# An antibody Fv against a DUF4160 protein

A glutamate sits in a loop between two prolines, its negative charge set amid the largely nonpolar surface of our binding site. The target is a DUF4160 domain-containing protein from a Flavobacteriales bacterium. All structures and binding effects here are computed, not measured, and may be mistaken.

Target sequence: MAPKAIKPDVEGYAFYFWSEEGAEPPHVHVNKGDGHAKWWLLPEPVEVYSYGFKKQERKRIYELINTHHGTIIKAWNSHFKRQ

Starting Fv: VH: EVKLQQSGAELVKPGASVKLSCTASGFTDSPQPMHWVKQRPGQGLEWIGRIIPSHTPTKYDPKFQGKATITVDMYSNIAYLRLTSLTSEDTAVYYCGRDEGAQLLYLWGAGTTVTVSS VL: DIELTQSPSSVPVTLGESVSISCRSSTSINYNDYYILLYWFLQRPGQSPQLLIYYASIRASGVSDRFSGSGSGTDFTLRISRVEAGDFGVYYCLQFYNAITTFGSGTKLEIK

Modelled complex:
Amino acid sequence: MAPKAIKPDVEGYAFYFWSEEGAEPPHVHVNKGDGHAKWWLLPEPVEVYSYGFKKQERKRIYELINTHHGTIIKAWNSHFKRQ
Amino acid sequence: EVKLQQSGAELVKPGASVKLSCTASGFTDSPQPMHWVKQRPGQGLEWIGRIIPSHTPTKYDPKFQGKATITVDMYSNIAYLRLTSLTSEDTAVYYCGRDEGAQLLYLWGAGTTVTVSS
Amino acid sequence: DIELTQSPSSVPVTLGESVSISCRSSTSINYNDYYILLYWFLQRPGQSPQLLIYYASIRASGVSDRFSGSGSGTDFTLRISRVEAGDFGVYYCLQFYNAITTFGSGTKLEIK
Repeated sequence: MAPKAIKPDVEGYAFYFWSEEGAEPPHVHVNKGDGHAKWWLLPEPVEVYSYGFKKQERKRIYELINTHHGTIIKAWNSHFKRQ
Repeated sequence: EVKLQQSGAELVKPGASVKLSCTASGFTDSPQPMHWVKQRPGQGLEWIGRIIPSHTPTKYDPKFQGKATITVDMYSNIAYLRLTSLTSEDTAVYYCGRDEGAQLLYLWGAGTTVTVSS
Repeated sequence: DIELTQSPSSVPVTLGESVSISCRSSTSINYNDYYILLYWFLQRPGQSPQLLIYYASIRASGVSDRFSGSGSGTDFTLRISRVEAGDFGVYYCLQFYNAITTFGSGTKLEIK
């Protein structure tokens, strides 16, 4: 079960982390229905890829990541216990 | 192979405008942030601004507000830098650069020399 | 307005020596308790800049472990161990703060 970056889900979007070792920079995965995406968090939110999301949904995901940016980064660091 | 190819050198007159291009190729991810950086002869690096295609306003160093305009054509993967009202202060090499994840400005073009001369 | 002041402005170095160069920010550039958006670049003569260090201390892909970055808040250091011929050029720090990026004044590493 992947740990959630934002609890509870927002507008049906699940924001979560995969079990990645510390080689990758901070990022978040997003899921809703058959749609999934990956976003870098720093220095600012940037989409890595997106599948199954329409343009309007990709824009909304960006807005939600910005709104919750500090929370997501804090959750990332708590989960991976960065040096 | 990923690379950034910049347009050729420009010789322009004061008061004119110029548009430089930077073509990104070999990338399979979503478009990443693209930056422009100025370097006057014998001087240091000055960040002009950056664009993230599709979802943010372009950001500029305040010194370049009104001088520089950064745009991107997502279909061709070309970033542009437009410089207006050229003066001798605009004579420089202009680099484009691209982020790779957290590695800010990881990939660089070879630079385009702009010479403003009467 | 964030300023990055580098010191020294120039340093002559003998091959095989180790050297440290400094970058000082006019304001703290820590994004949060975990990440420092401070970067180091090398520009060799006649070449485009190369990213060396991101997040103050993490080496960029393909960069030798002879380079190390440290510091937080306003004071940052790049250390170059066992300087080689390819290390000569101008070093720049760069910060990312509030969507704006600023380069430091530069430190020239030159052969002694």

Numbering runs sequentially along each chain. Binder residues carry a VH or VL label, and unlabelled residues belong to the target.

The glutamate is E44, and it begins in a salt bridge with VH R50. CDR-H1 lies along the strand from V46 to V48, CDR-H2 meets helical Y62, and CDR-L1 covers L42, H69, I73 and N77. Each mutant is built on the working design, the best so far, and compared with it.

## The E44 loop and the helical patch

The first mutant combines D to S at position 29 and R to Y at position 50, both in VH. Its predicted affinity trails the working design's by far. VH D29 only grazes V48, whereas VH R50 pairs with E44, making the lost charge the likelier culprit. No reliable pose emerges.

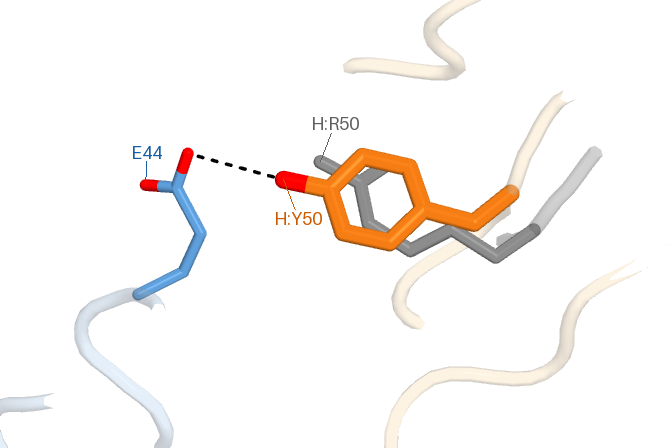
VH R to Y at position 50 beside E44, with the old side chain gray, the new one orange and target residues blue. These views use one predicted model apiece and draw its polar contacts as dashes; some don't hold up in repeat predictions, and the text doesn't count them.

After D to W at position 29 and I to M at position 52 in VH, the binder is predicted to bind far more loosely. VH I52 normally rests against E44. Without a trustworthy pose, we cannot separate the bulky tryptophan's effect from the flexible methionine's.

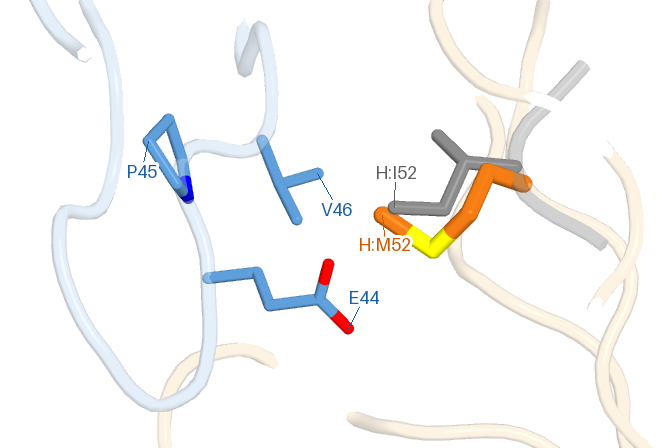
VH I to M at position 52, with E44, P45 and V46.

When N to M at position 32 and Y to D at position 35 enter VL, predicted binding declines sharply. VL N32 is marginal, but VL Y35 packs against P26, L42, I73 and N77 and hydrogen-bonds to W76 and N77. A small, charged aspartate plausibly suits this patch badly, though the mutant's placement is uncertain.

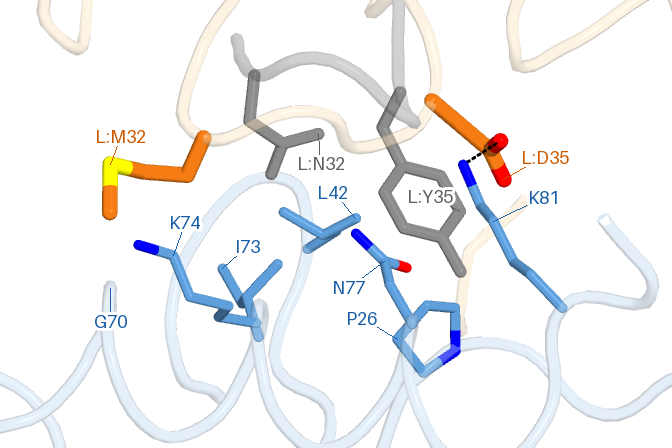
VL N to M at position 32 and Y to D at position 35, near P26, L42, I73 and N77.

Modelled affinity after R to Y at position 50 of VH, now alone, stands far below the working design's, with no dependable pose. This mutation therefore suffices for the loss, presumably because neutral tyrosine cannot balance E44.

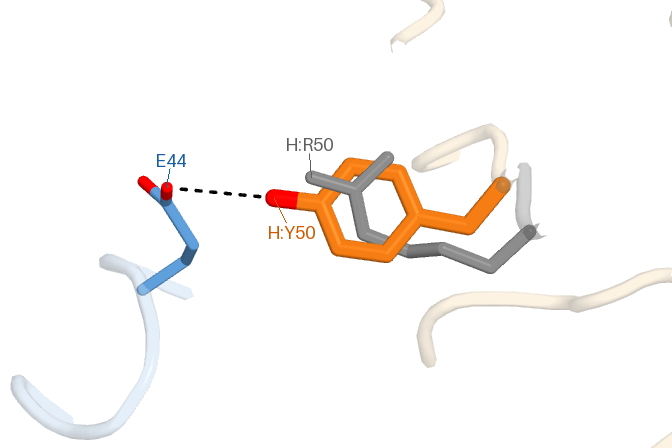
VH R to Y at position 50, facing E44.

Next, I to P at position 52 of VH accompanies Y to R at position 35 of VL. The pair confers far lower predicted affinity and no credible pose. Proline may distort CDR-H2 beside E44, while arginine replaces a well-packed ring with a charge. Either could be responsible.

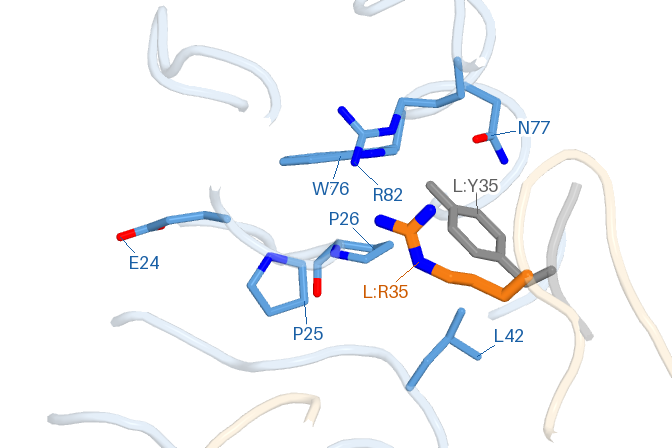
VL Y to R at position 35, overlaid on the working design's pose near P26, L42, W76 and N77.

## The helices and the strand edge

After H to I at position 55 of VH, the binder is expected to bind about as before. Isoleucine keeps histidine's contact with Y62 and adds K55, R58 and K59, whose long side chains offer nonpolar stems. However, VH S30 loses hydrogen bonds to E47 and V48, so gains and losses may cancel.

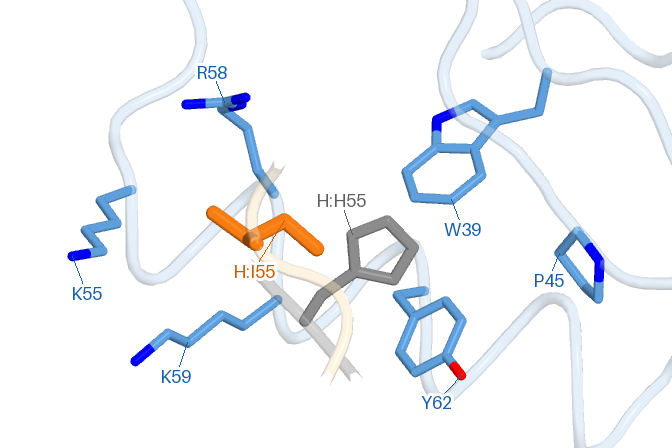
VH H to I at position 55, among K55, R58, K59 and Y62.

When Y to I at position 34 is introduced into VL, modelled binding declines. Both residues lie against N77, and the only contact lost is distant, between VH S30 and E47. The contacts leave this result largely unexplained.

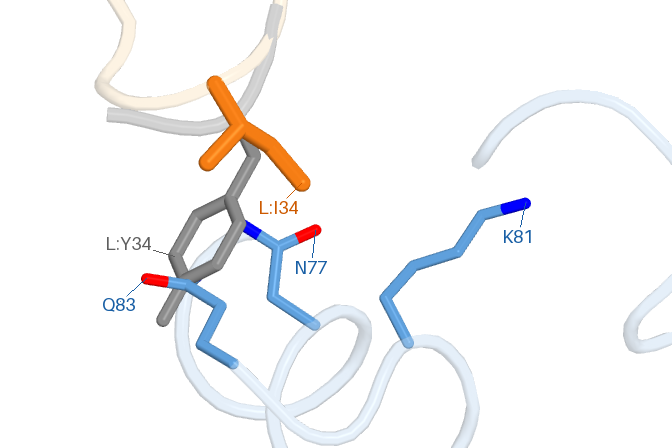
VL Y to I at position 34, with N77, K81 and Q83.

Predicted affinity after Q to M at position 32 of VH and Y to D at position 35 of VL stands far below the working design's. Methionine cannot reproduce glutamine's hydrogen bond to the E47 backbone, and the pose is unresolved. Every mutant lacking VL Y35 has fared badly, though each carries a second mutation.

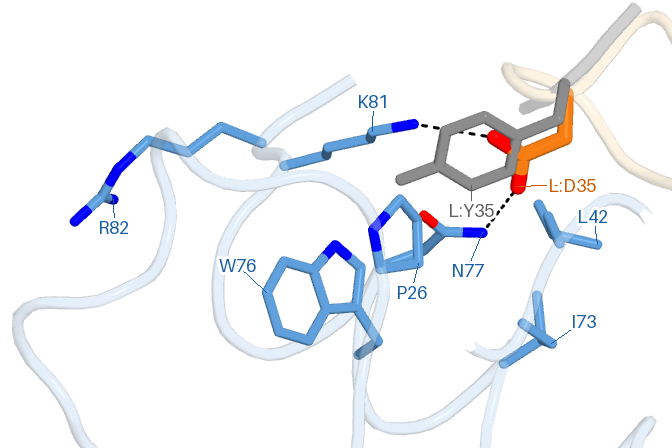
VL Y to D at position 35, with P26, L42, I73, W76 and N77.

The computed affinity conferred by S to P at position 30 of VH with L to T at position 37 of VL trails the working design's. Proline packs on V48 and Y49 but lacks the hydroxyl and backbone NH that let serine hydrogen-bond to the strand. Threonine still touches P43, with less nonpolar surface than leucine. Both changes may contribute.

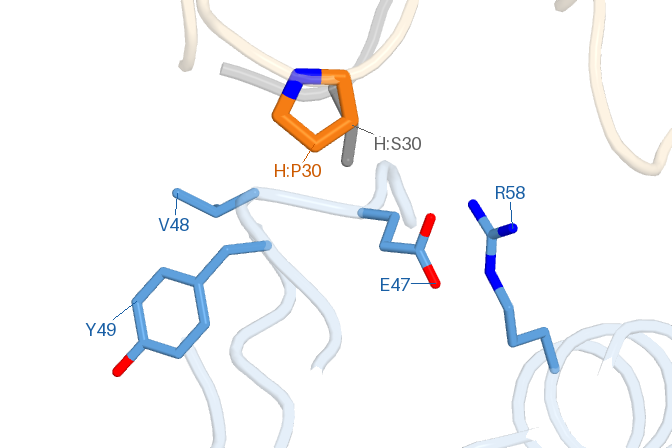
VH S to P at position 30, beside E47, V48 and Y49.

## CDR-H2 and its neighbours

After I to L at position 52 and P to I at position 57 in VH, the binder is predicted to bind tighter. Position 52 shifts from E44 to Y62, and position 57, previously without a steady partner, joins it. Aliphatic side chains suit an aromatic ring, although we cannot divide the credit. This mutant becomes the working design.

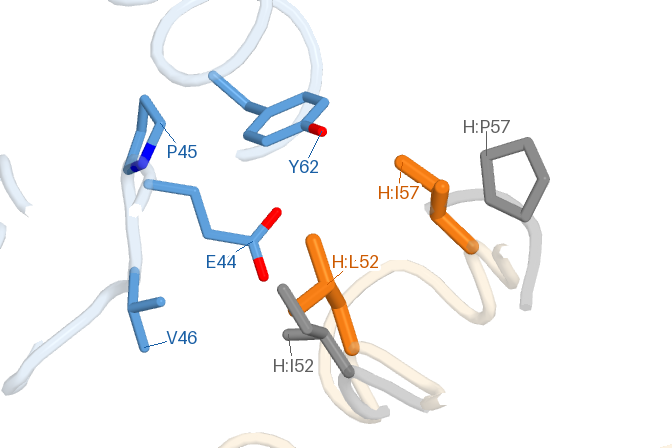
VH I to L at position 52 and P to I at position 57, with E44 and Y62.

When S to K at position 54 of VH and Y to D at position 55 of VL are introduced, predicted binding declines. Lysine turns a glancing contact into a salt bridge with E47, but VH S30 and VH Q32 lose hydrogen bonds to the strand. Aspartate also gives up tyrosine's packing and backbone hydrogen bond at L42. The new charge pair apparently cannot cover these losses.

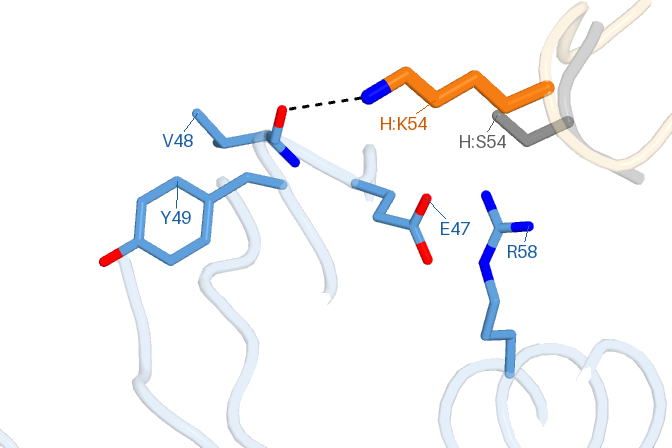
VH S to K at position 54, near E47, V48 and R58.

Expected affinity after H to L at position 55 of VH stands above the working design's. Histidine touches W39 and Y62, while leucine keeps W39 and trades Y62 for R58 and K59. VH S54 gains a hydrogen bond to E47 as VH S30 loses its bonds to the strand. Leucine's fit may matter more than hydrophobicity alone, since isoleucine gave no gain, albeit in the earlier background. We carry VH L55 forward.

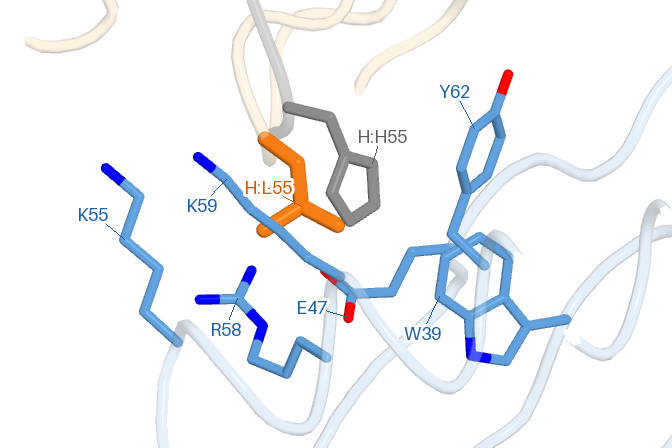
VH H to L at position 55, with W39, R58, K59 and Y62.

The predicted affinity conferred by I to W at position 57 of VH falls far short of the working design's. Tryptophan retains Y62 and reaches K59, but VH L55 loses K59. The large ring may crowd its neighbour.

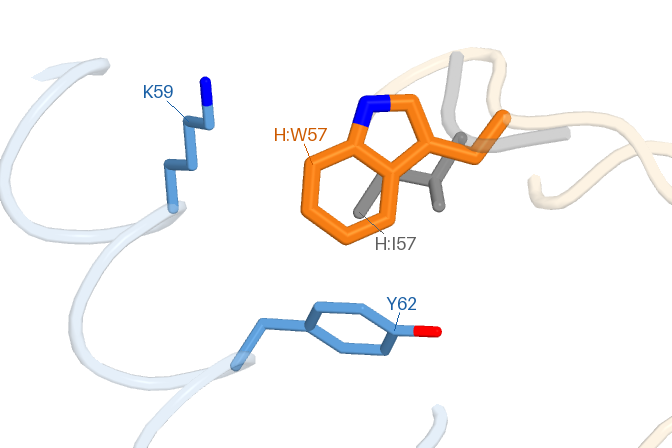
VH I to W at position 57, against K59 and Y62.

## The stretch from P43 to V48

After P to V at position 33 of VH, the binder is expected to bind more loosely. Proline packs against V46, which valine scarcely reaches. The rigid ring probably holds this small hydrophobic contact in place.

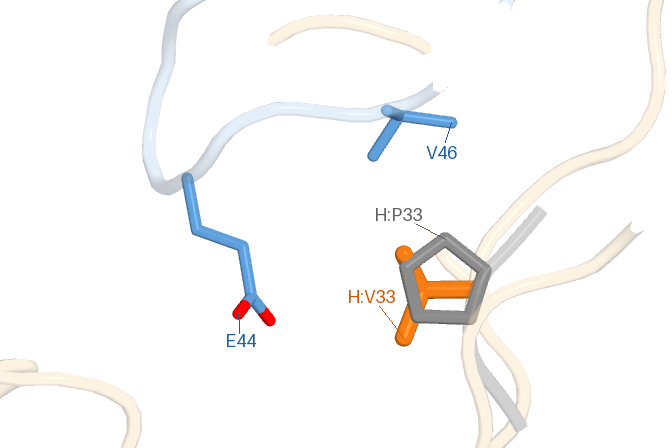
VH P to V at position 33, with E44 and V46.

When S to T at position 30 of VH joins F to A at position 96 of VL, modelled binding weakens. Threonine preserves serine's contact with V48. Alanine gives up most of phenylalanine's cover over P43 and E44, and VL Y35 slips from I73 and N77. The missing ring is the likelier cause, though it is not tested alone.

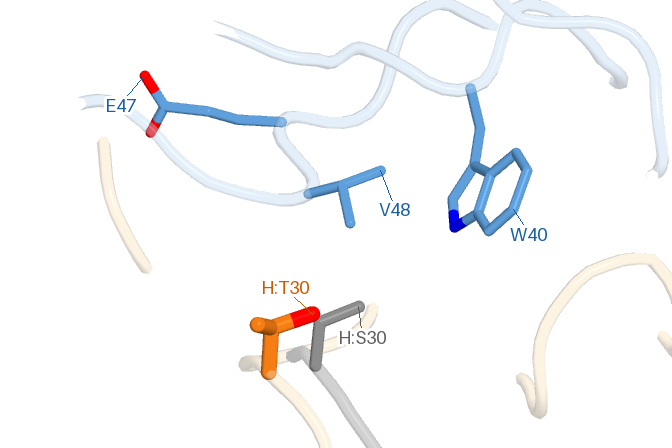
VH S to T at position 30, near W40, E47 and V48.

## Around Y62

Computed affinity after L to T at position 52 of VH stands far below the working design's. Shorter, more polar threonine loses Y62 and finds no stable partner, suggesting that leucine's nonpolar reach matters.

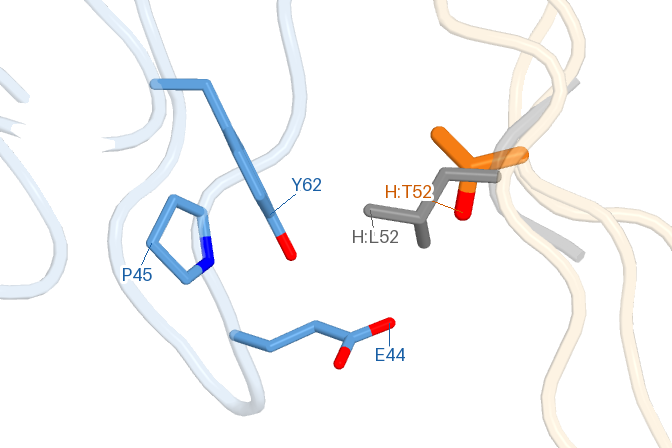
VH L to T at position 52, with E44, P45 and Y62.

The predicted affinity conferred by L to F at position 55 of VH roughly equals the working design's. Phenylalanine keeps W39, R58 and K59 and adds Y62, but the hydrogen bonds from VH S54 to E47 and from VL Y35 to N77 disappear. The ring fits without a net gain, so leucine stays.

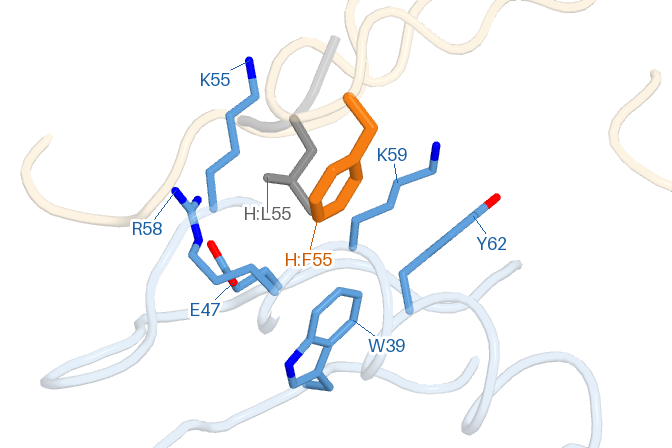
VH L to F at position 55, among W39, R58, K59 and Y62.

After L to E at position 52 of VH, the binder is predicted to bind far more loosely. Glutamate abandons Y62 and only brushes E47. Besides losing the packing, it probably suffers repulsion from E44 and E47.

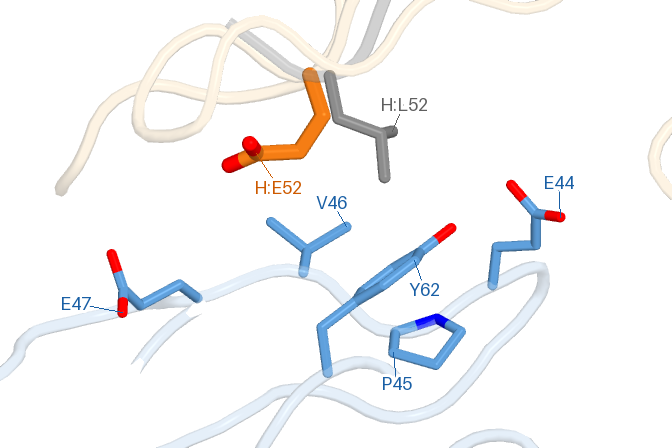
VH L to E at position 52, with E44, E47 and Y62.

## What the site asks of a binder

The best design carries three mutations, all in CDR-H2: VH L52, L55 and I57. Its modelled interface is confident, and it is predicted to bind far better than the starting Fv.

Final Fv: VH: EVKLQQSGAELVKPGASVKLSCTASGFTDSPQPMHWVKQRPGQGLEWIGRILPSLTITKYDPKFQGKATITVDMYSNIAYLRLTSLTSEDTAVYYCGRDEGAQLLYLWGAGTTVTVSS VL: DIELTQSPSSVPVTLGESVSISCRSSTSINYNDYYILLYWFLQRPGQSPQLLIYYASIRASGVSDRFSGSGSGTDFTLRISRVEAGDFGVYYCLQFYNAITTFGSGTKLEIK

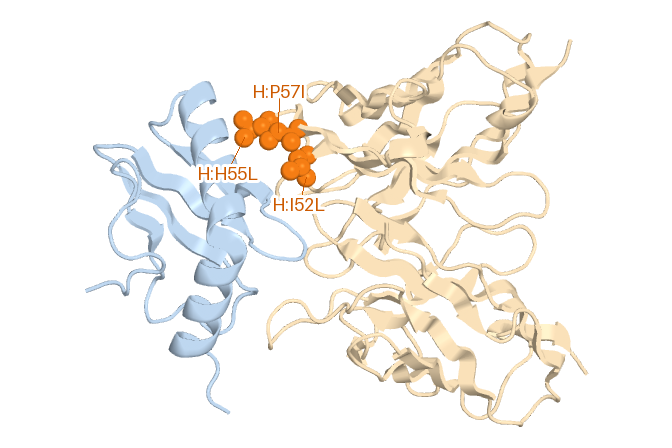
The final complex, with the target pale blue, the binder pale orange and the mutated side chains as orange spheres.

The predictions favor arginine at VH 50 opposite E44, and medium-sized aliphatic residues at VH 52 and 57 against Y62. At VH 55, they favor leucine, or equally phenylalanine, against W39, R58 and K59. VH P33 should stay on V46 and VL Y34 on N77. With less certainty, because the evidence comes from paired mutations, they also favor keeping VL Y35 on the patch around L42, I73 and N77, and VL F96 over P43.

Avoid removing the charge at VH 50, placing a short polar or acidic residue at VH 52, or putting tryptophan at VH 57. A new contact here is worth judging alongside the contacts its neighbours lose.